# An antibody Fv against a ribonuclease P protein

The starting design is an antibody Fv set against the ribonuclease P protein component from Calditrichota. Its heavy CDR-H3 lies on a hydrophobic patch where a target helix meets several strands. CDR-H1 and CDR-H2 face a basic stretch alongside, while the light chain reaches an arginine-bearing loop.

Target sequence: MSSKKFALPRKKILKRAAEIQAVFDAGIKRSGKYLTLFLKPESVGHEKFAVFINRRVGKAVQRNRMKRLIREIYRLHPDWFRGYSVIIYIKRFRDDYHYLEREVHQLLSRQA

Starting design: VH: EVQLVESGGGLVQPGGSLRLSCAASGFTLSNYDMHWVRQAPGKGLEWVASIDSYDDFTSYADSVKGRFTISADTSKNTAYLQMNSLRAEDTAVYYCARYRYINIGGSPFLMADYWGQGTLVTVSS VL: DIQMTQSPSSLSASVGDRVTITCRASQSIFSALAWYQQKPGKAPKLLIYSGSTLQSGVPSRFSGSRSGTDFTLTISSLQPEDFATYYCQQYLYGRDTFGQGTKVEIK

Predicted structure:
């Protein structure tokens, strides 16, 4: 049995202003204490992702830390985001991966 | 299309209370932040309060904090402003406004895209 | 809070004139600035957001620009329907503040 390389889902970054605005305008928003998720229905395989942060949250080092935690949550849970392009907006500082992971999961589980 | 209709304004004595309503149509309230902005007679615009209609996160201007409460009922597609301990300086036309997220250089910001026609609140002896 | 200093407080101009209104922010707001038009007895109407982006349905004679913390609204050829009061608004941090307004009167 020859080995076949398993292609991991490729994370796609929302970079183009029009694409970012389209996610905001798609109108599925789920807000928690630290995070707001913006969701846009998307064809499977075409999902994109961005993390944004309120500039008043902490200092630059802390903001970068929060973004890294959120990127890691996205990377480790591809099934959670299947069928959606998503923006995760950080509103408040919380350097706690597991708390943020639970909040993301809870927000994804809410009905609109 | 998108419409915001304020109601509940009127004449009230200092120390009194009023509750303003903002009925929204043409969009789902829970997908937007809702704000109240007021305009005193002959004066400019002053932001008053905001709510994220989905999780009820609220913010207030210092001039109204502790006296005013913004709320939303997503099942009725309506935002509210409860105004207590009213003062003469609260006399104004009160607008509700829908805020949407705007991307600026990869950062999200909120700005008003639609406004109601306003409701007049007069606080006078 | 971020203060917005708008100037002039009023101006008179003729139809066809180029009109310029400025707002200065008390600190950097990047491009988080909107311009609104308000006619007497009416709600404000969004003209420009993100400093220079024209809102859909707004005539192309309106334009916005930024230089540092200074923002400019320009009406390239004033029309009779442009009689109104104009406000700038910063929306950087969710505690929005407005300029004092500029009343534009047609001679």
């Amino acid at each position: 049995m020859s080995s076949k390389k398993f292609a991991l889902p490729r994370k796609k970054i929302l970079k183009r202003a029009a694409e970012i605005q389209a996610v905001f305008d798609a109108g599925i928003k789920r807000s928690g204490k630290y995070l707001t998720l913006f969701l846009k229905p998307e064809s499977v395989g075409h999902e994109k992702f961005a993390v944004f942060i309120n500039r008043r949250v902490g200092k630059a080092v802390q903001r970068n830390r929060m973004k890294r935690l959120i990127r890691e949550i996205y990377r480790l849970h591809p099934d959670w985001f299947r069928g959606y392009s998503v923006i995760i907006y950080i509103k408040r500082f919380r350097d706690d991966y597991h708390y943020l992971e639970r909040e993301v999961h809870q927000l994804l589980s809410r009905q609109a | 299309e998108v419409q915001l209709v304020e109601s509940g304004g009127g004449l009230v004595q200092p120390g009194g209370s009023l509750r303003l309503s903002c009925a929204a149509s043409g969009f789902t309230l829970s997908n937007y932040d809702m704000h109240w902005v007021r305009q005193a007679p002959g004066k400019g615009l002053e932001w008053v309060a905001s709510i994220d209609s989905y999780d009820d996160f609220t913010s207030y201007a210092d001039s109204v904090k502790g006296r005013f409460t913004i709320s939303a009922d997503t099942s009725k597609n309506t935002a509210y402003l409860q105004m207590n301990s009213l003062r003469a300086e609260d006399t104004a036309v009160y607008y509700c406004a829908r805020y949407r997220y705007i991307n600026i250089g990869g950062s999200p910001f909120l700005m008003a895209d639609y406004w109601g026609q306003g409701t007049l609140v007069t606080v006078s002896s | 809070d971020i203060q917005m200093t708008q100037s002039p407080s009023s101006l008179s101009a003729s139809v066809g004139d180029r009109v310029t209104i400025t707002c200065r922010a008390s600190q950097s707001i990047f491009s988080a600035l909107a311009w609104y038009q308000q006619k007497p007895g009416k709600a404000p109407k969004l003209l420009i957001y993100s400093g220079s982006t024209l809102q859909s349905g707004v005539p192309s004679r309106f334009s916005g620009s930024r230089s540092g913390t200074d923002f400019t609204l320009t009406i390239s050829s004033l029309q009779p329907e442009d009689f109104a009061t104009y406000y700038c608004q910063q929306y950087l941090y969710g505690r929005d503040t407005f300029g004092q307004g500029t009343k534009v009167e047609i001679k």

All structures and outcomes here are computed predictions, plausible but never checked by measurement. Numbering runs sequentially along each chain rather than by an antibody scheme. Binder positions are labelled heavy or light, and unlabelled residues are the target's. Each mutant is built on, and compared with, the best design so far, called the reference.

## Heavy Y54T/I102G

Heavy Tyr54 rests against Arg30, Ser31 and Arg110, while heavy Ile102 only grazes Gln21. The predicted outcome of replacing both is a loss in binding. The mutant has no reliable pose, and neither replacement can be blamed alone.

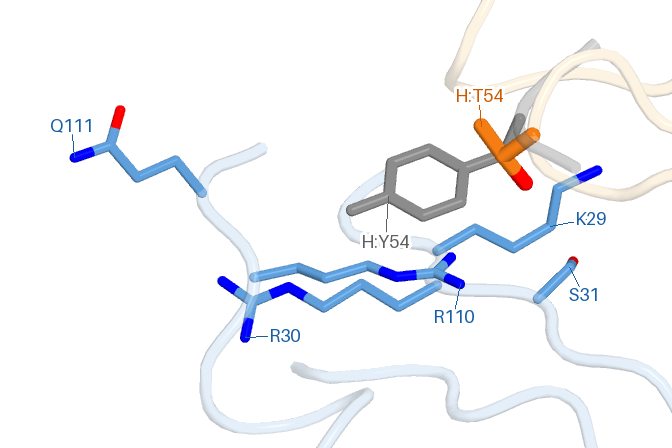
Heavy Y54T is laid onto the earlier pose near Arg30, Ser31 and Arg110, with the old side chain gray, the new one orange and target residues blue. Here and below, any dashes link polar atoms that lie close in one sampled model; some don't hold up in repeat predictions, and the text doesn't count them.

## Heavy Y101I

Heavy Tyr101 lies against Phe24, Phe38 and Tyr89, and its backbone hydrogen-bonds to Gln21. With isoleucine here, predicted binding declines. No dependable pose emerges, perhaps because a short, branched side chain cannot cover this aromatic patch.

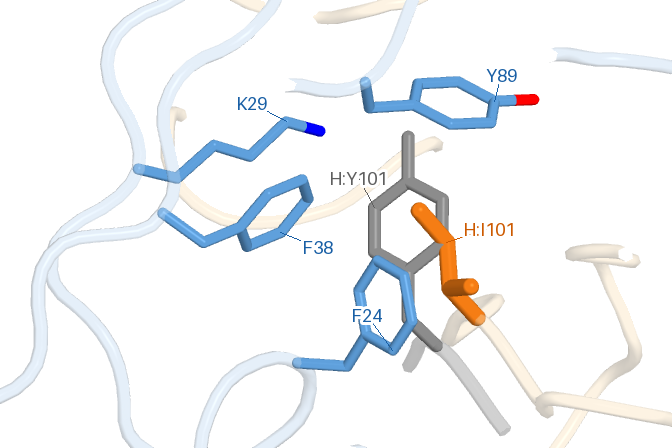
Heavy Y101I is shown with Phe24, Phe38 and Tyr89.

## Heavy N31R

Heavy Asn31 touches Gly27 and hydrogen-bonds to the backbone of Gly27 and Lys29. The arginine mutant is predicted to bind less strongly than the reference. Its placement is uncertain, but a long cation probably suits neither the close backbone contact nor the nearby lysine.

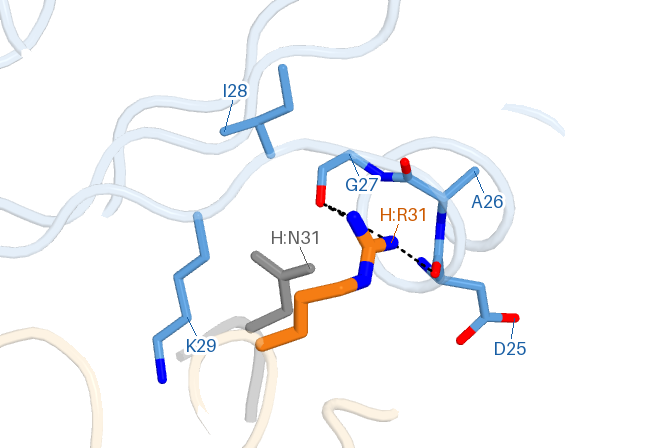
Heavy N31R is shown with Gly27, Ile28 and Lys29.

## Heavy Y101F

This replacement removes only the hydroxyl from heavy Tyr101, the ring on the aromatic patch. Affinity is expected to stay about the same. Phenylalanine keeps the same partners, suggesting that the hydroxyl is dispensable, although some CDR-H2 contacts rearrange. The reference stands.

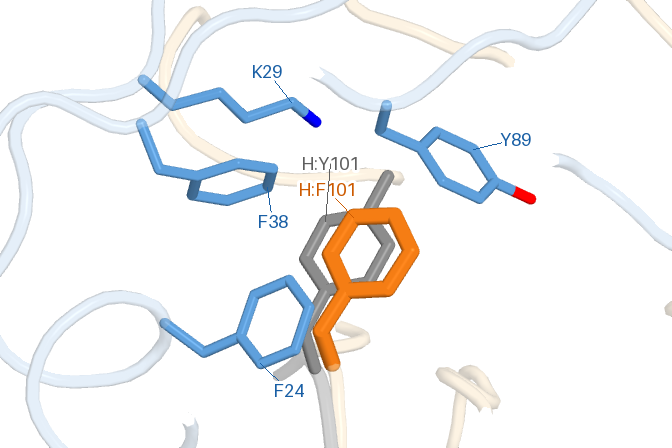
Heavy Y101F is shown with Phe24, Phe38 and Tyr89.

## Heavy G106V

Heavy Gly106, in CDR-H3, just brushes Phe52. For valine, the computed outcome is a loss. With no convincing pose to inspect, the cause is open: the loop may need glycine's flexibility or lack room for a side chain.

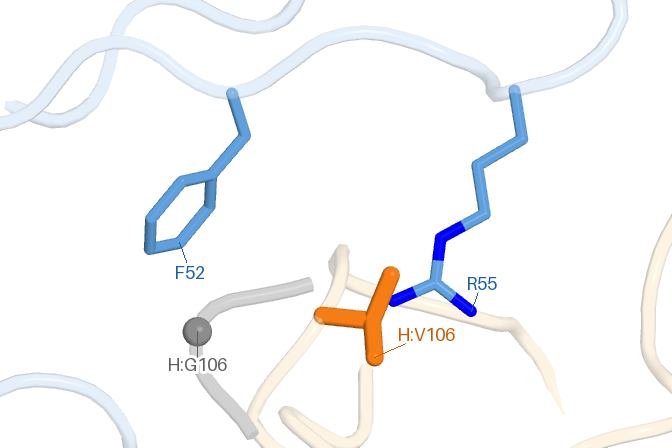
Heavy G106V is laid onto the earlier pose near Phe52 and Arg55.

## Heavy D55S

Heavy Asp55 touches Ser31 and forms a salt bridge with Lys91. Changing it to serine brings a predicted improvement, and the mutant becomes the reference. Serine keeps the Ser31 contact and gives up the bridge, so the contacts do not explain the gain.

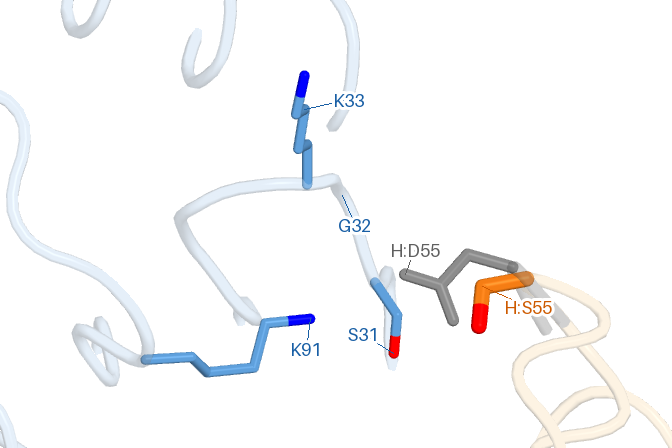
Heavy D55S is shown with Ser31, Gly32 and Lys91.

## Heavy D33G

Heavy Asp33 forms a salt bridge with Lys29, on a target strand. The glycine mutant is predicted to bind far less strongly. It finds no trustworthy pose, which suggests that this charge pair helps anchor the heavy chain.

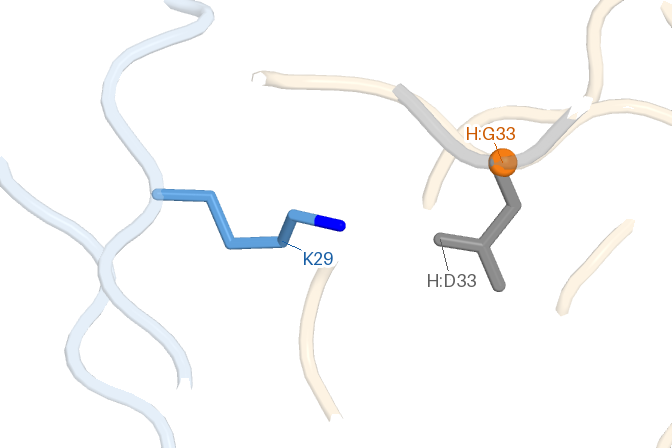
Heavy D33G is laid onto the earlier pose near Lys29.

## Heavy Y54D

In the current reference, heavy Tyr54 contacts Arg30, Ser31 and Arg110 and hydrogen-bonds to the last. Once aspartate takes its place, predicted affinity is higher, and the replacement is kept. Heavy Asp54 forms a salt bridge with Arg110 and a hydrogen bond to the Ser31 backbone, while heavy Ser30 gains a backbone hydrogen bond to Lys29. A carboxylate probably complements this basic surface better than a ring does.

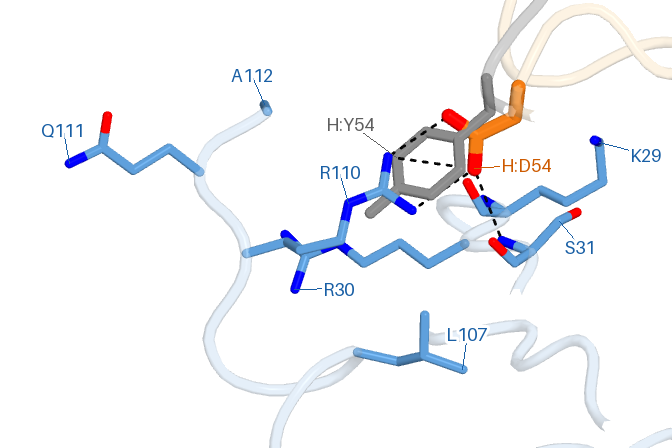
Heavy Y54D is shown with Arg30, Ser31 and Arg110.

## Heavy Y101H

Heavy Tyr101 now lies against Phe24 and Phe38, still bonded to Gln21. The modelled outcome for histidine is a loss. It keeps these contacts and adds Lys29, while heavy Pro108 shifts from Phe52 to Phe38. The smaller, more polar ring is probably a poorer match for the hydrophobic patch.

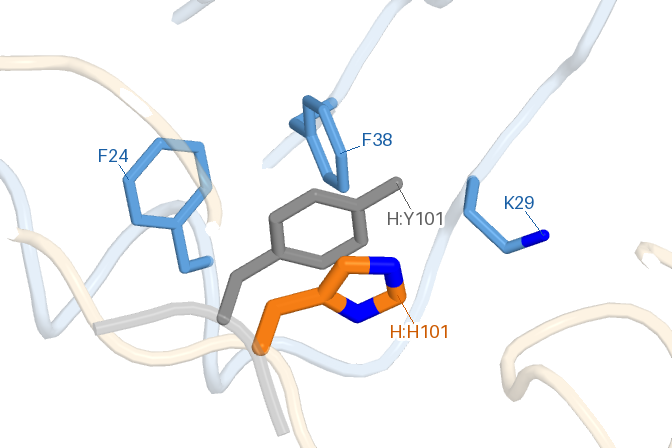
Heavy Y101H is shown with Phe24, Lys29 and Phe38.

## Heavy Y101N/I102H

These replacements change heavy Tyr101, on Phe24 and Phe38, and heavy Ile102, at the fringe of Gln21. Predicted binding declines sharply, and no credible pose remains. Losing the ring is a plausible cause, though the histidine may contribute.

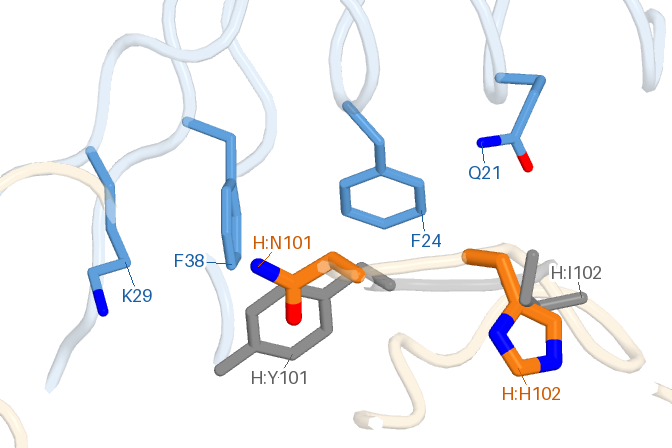
Heavy Y101N/I102H is shown with Gln21, Phe24 and Phe38.

## Heavy Y101W/light F30M

Here heavy Tyr101 on the aromatic patch is replaced along with light Phe30, which leans on Arg55. The mutant is predicted to bind more strongly, and both replacements carry forward. Heavy Trp101 keeps the Gln21 bond and spans Phe24, Phe38 and Tyr89, whereas light Met30 makes no lasting contact. The broader ring is an attractive explanation, but neither replacement is tested alone.

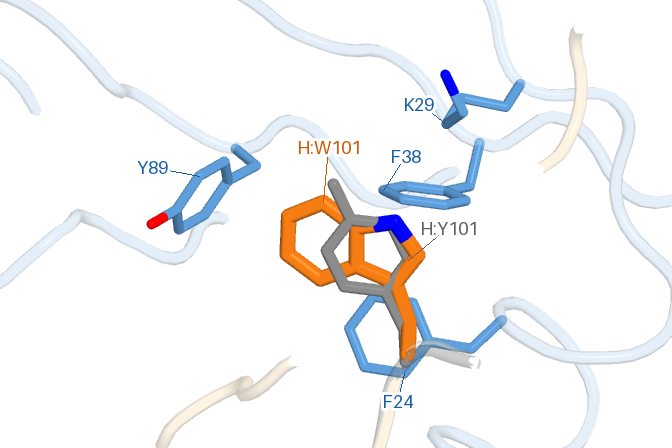
Heavy Y101W is shown with Phe24, Phe38 and Tyr89.

## Heavy W101L/N103F

Heavy Trp101 covers the aromatic patch, while heavy Asn103 touches Ile20 and Phe24 on the helix and makes a backbone hydrogen bond to Gln21. With leucine and phenylalanine in their places, expected affinity is lower. Heavy Phe103 adds Ala17 and Phe52, but heavy Leu101 falls short of Tyr89, and heavy Asn31 loses its bond to Lys29. The missing ring may outweigh the new contacts.

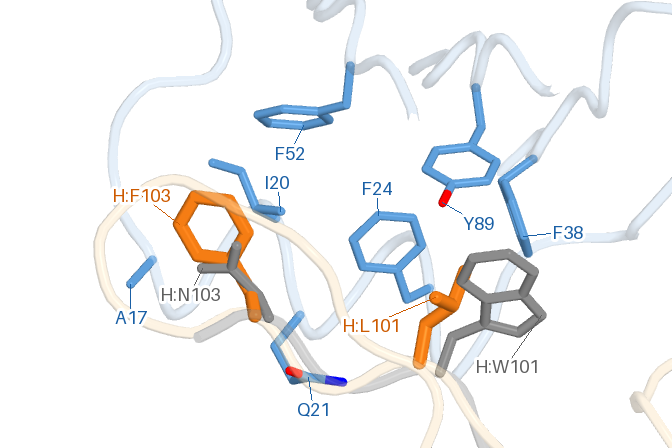
Heavy W101L/N103F is shown with Ile20, Phe24, Phe38, Phe52 and Tyr89.

## Heavy F57P/N103I

Heavy Phe57 rests on Arg92 in a target loop, and heavy Asn103 on Ile20 and Phe24. The predicted outcome is a wash, so the reference stays. Proline has no steady contact, while isoleucine gains Ala17 and Phe52 but leaves Phe24. The effects may cancel, or both may be small.

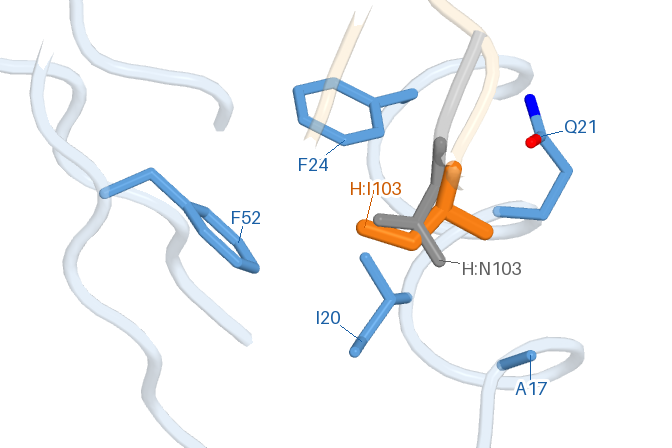
Heavy N103I is shown with Ala17, Ile20, Phe24 and Phe52.

## Heavy N103F

Heavy Asn103, beside Ile20 and Phe24, is now replaced alone. Predicted binding improves, making this mutant the reference. Phenylalanine retains the backbone bond to Gln21 and contacts Ala17, Ile20, Phe24 and Phe52, probably burying more nonpolar surface than the amide could. This also points to leucine as the liability in heavy W101L/N103F.

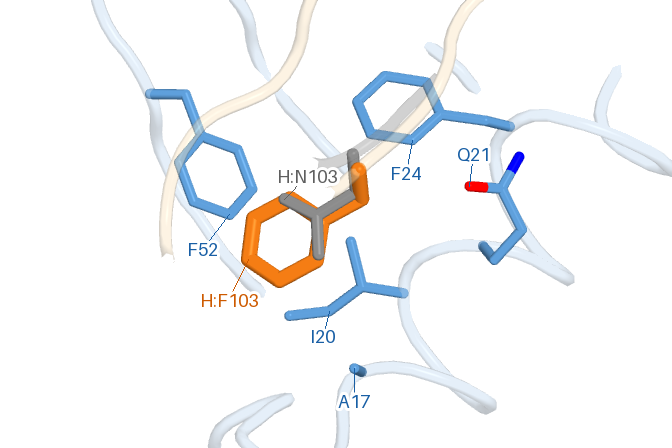
Heavy N103F is shown with Ala17, Ile20, Phe24 and Phe52.

## Heavy F57D/R100K

Heavy Phe57 now lies against Lys91 and Arg92, and heavy Arg100 forms a salt bridge with Asp25. The mutant is predicted to bind about as strongly as the reference and is not adopted. Aspartate bridges to both basic residues, while lysine hardly reaches Asp25, so one set of charge pairs may simply substitute for another.

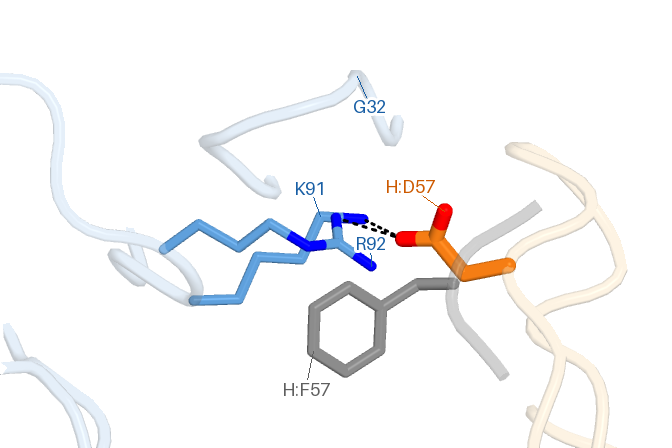
Heavy F57D is shown with Lys91 and Arg92.

## Heavy F57D/I102V

Heavy Phe57, on Lys91 and Arg92, is replaced together with the marginal Gln21 contact, heavy Ile102. Expected affinity is essentially unchanged, and the reference stays. Aspartate again forms both bridges, and valine still only grazes Gln21. With the Asp25 bridge spared this time, the result suggests that the new charge pairs are worth about as much as the ring's packing.

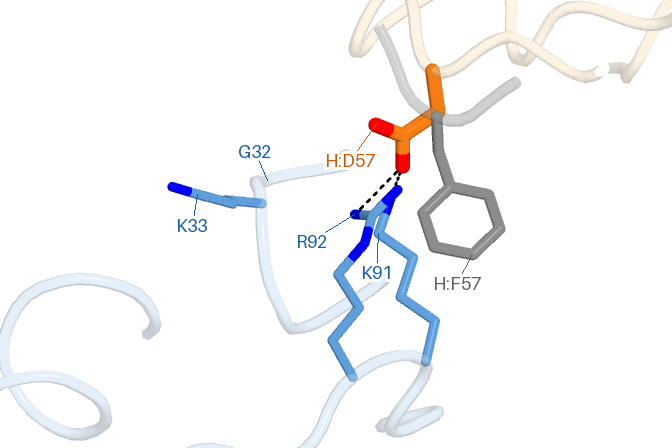
Heavy F57D is shown with Lys33, Lys91 and Arg92.

## Heavy D33F

This replacement puts a ring in place of heavy Asp33, the partner of Lys29. The computed outcome is a loss. Phenylalanine makes no stable target contact, and heavy Asn31 loses its bond to the Lys29 backbone. As with glycine, the missing carboxylate is the likely cause.

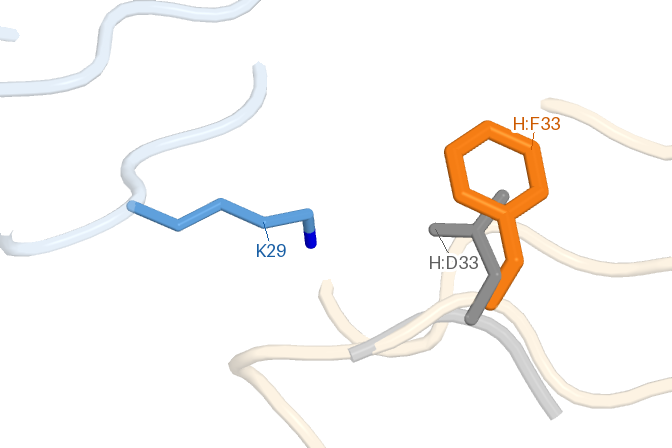
Heavy D33F is shown with Lys29.

## The resulting design

The best design carries heavy Y54D/D55S/Y101W/N103F and light F30M. It is predicted to bind far better than the starting design, with a confidently modelled interface.

Final design: VH: EVQLVESGGGLVQPGGSLRLSCAASGFTLSNYDMHWVRQAPGKGLEWVASIDSDSDFTSYADSVKGRFTISADTSKNTAYLQMNSLRAEDTAVYYCARYRWIFIGGSPFLMADYWGQGTLVTVSS VL: DIQMTQSPSSLSASVGDRVTITCRASQSIMSALAWYQQKPGKAPKLLIYSGSTLQSGVPSRFSGSRSGTDFTLTISSLQPEDFATYYCQQYLYGRDTFGQGTKVEIK

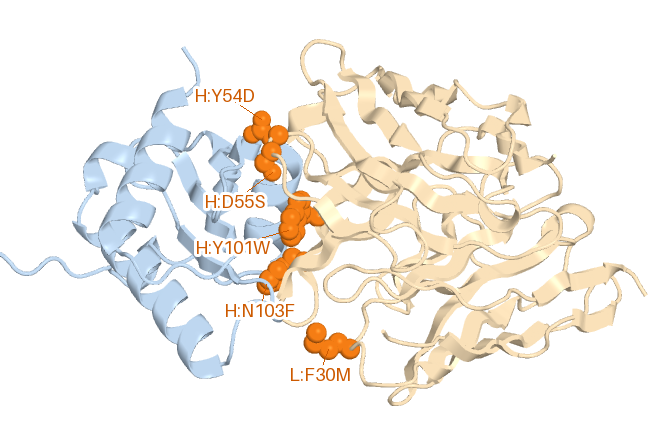
The whole final complex is shown with the target pale blue, the binder pale orange and side chains that differ from the start as orange spheres.

## What this target wants from a binder

The predictions favor aromatic side chains on the hydrophobic patch. Heavy position 101 needs a large ring, such as tryptophan, tyrosine or phenylalanine, over Phe24, Phe38 and Tyr89. Heavy position 103 does well with phenylalanine between Ala17, Ile20, Phe24 and Phe52. Both make backbone hydrogen bonds to Gln21, and heavy Pro108 completes the packing.

On the basic side, they favor aspartate at heavy 33 for Lys29 and at heavy 54 for Arg110, with heavy Asp52 also pairing with Lys29 and Lys91. Extra salt bridges do not always help: serine outperforms aspartate at heavy 55, and aspartate shows no advantage at heavy 57.

The modelled results argue against aliphatic or small polar side chains at heavy 101, removal of the heavy 33 carboxylate, arginine in place of heavy Asn31, and valine in place of heavy Gly106.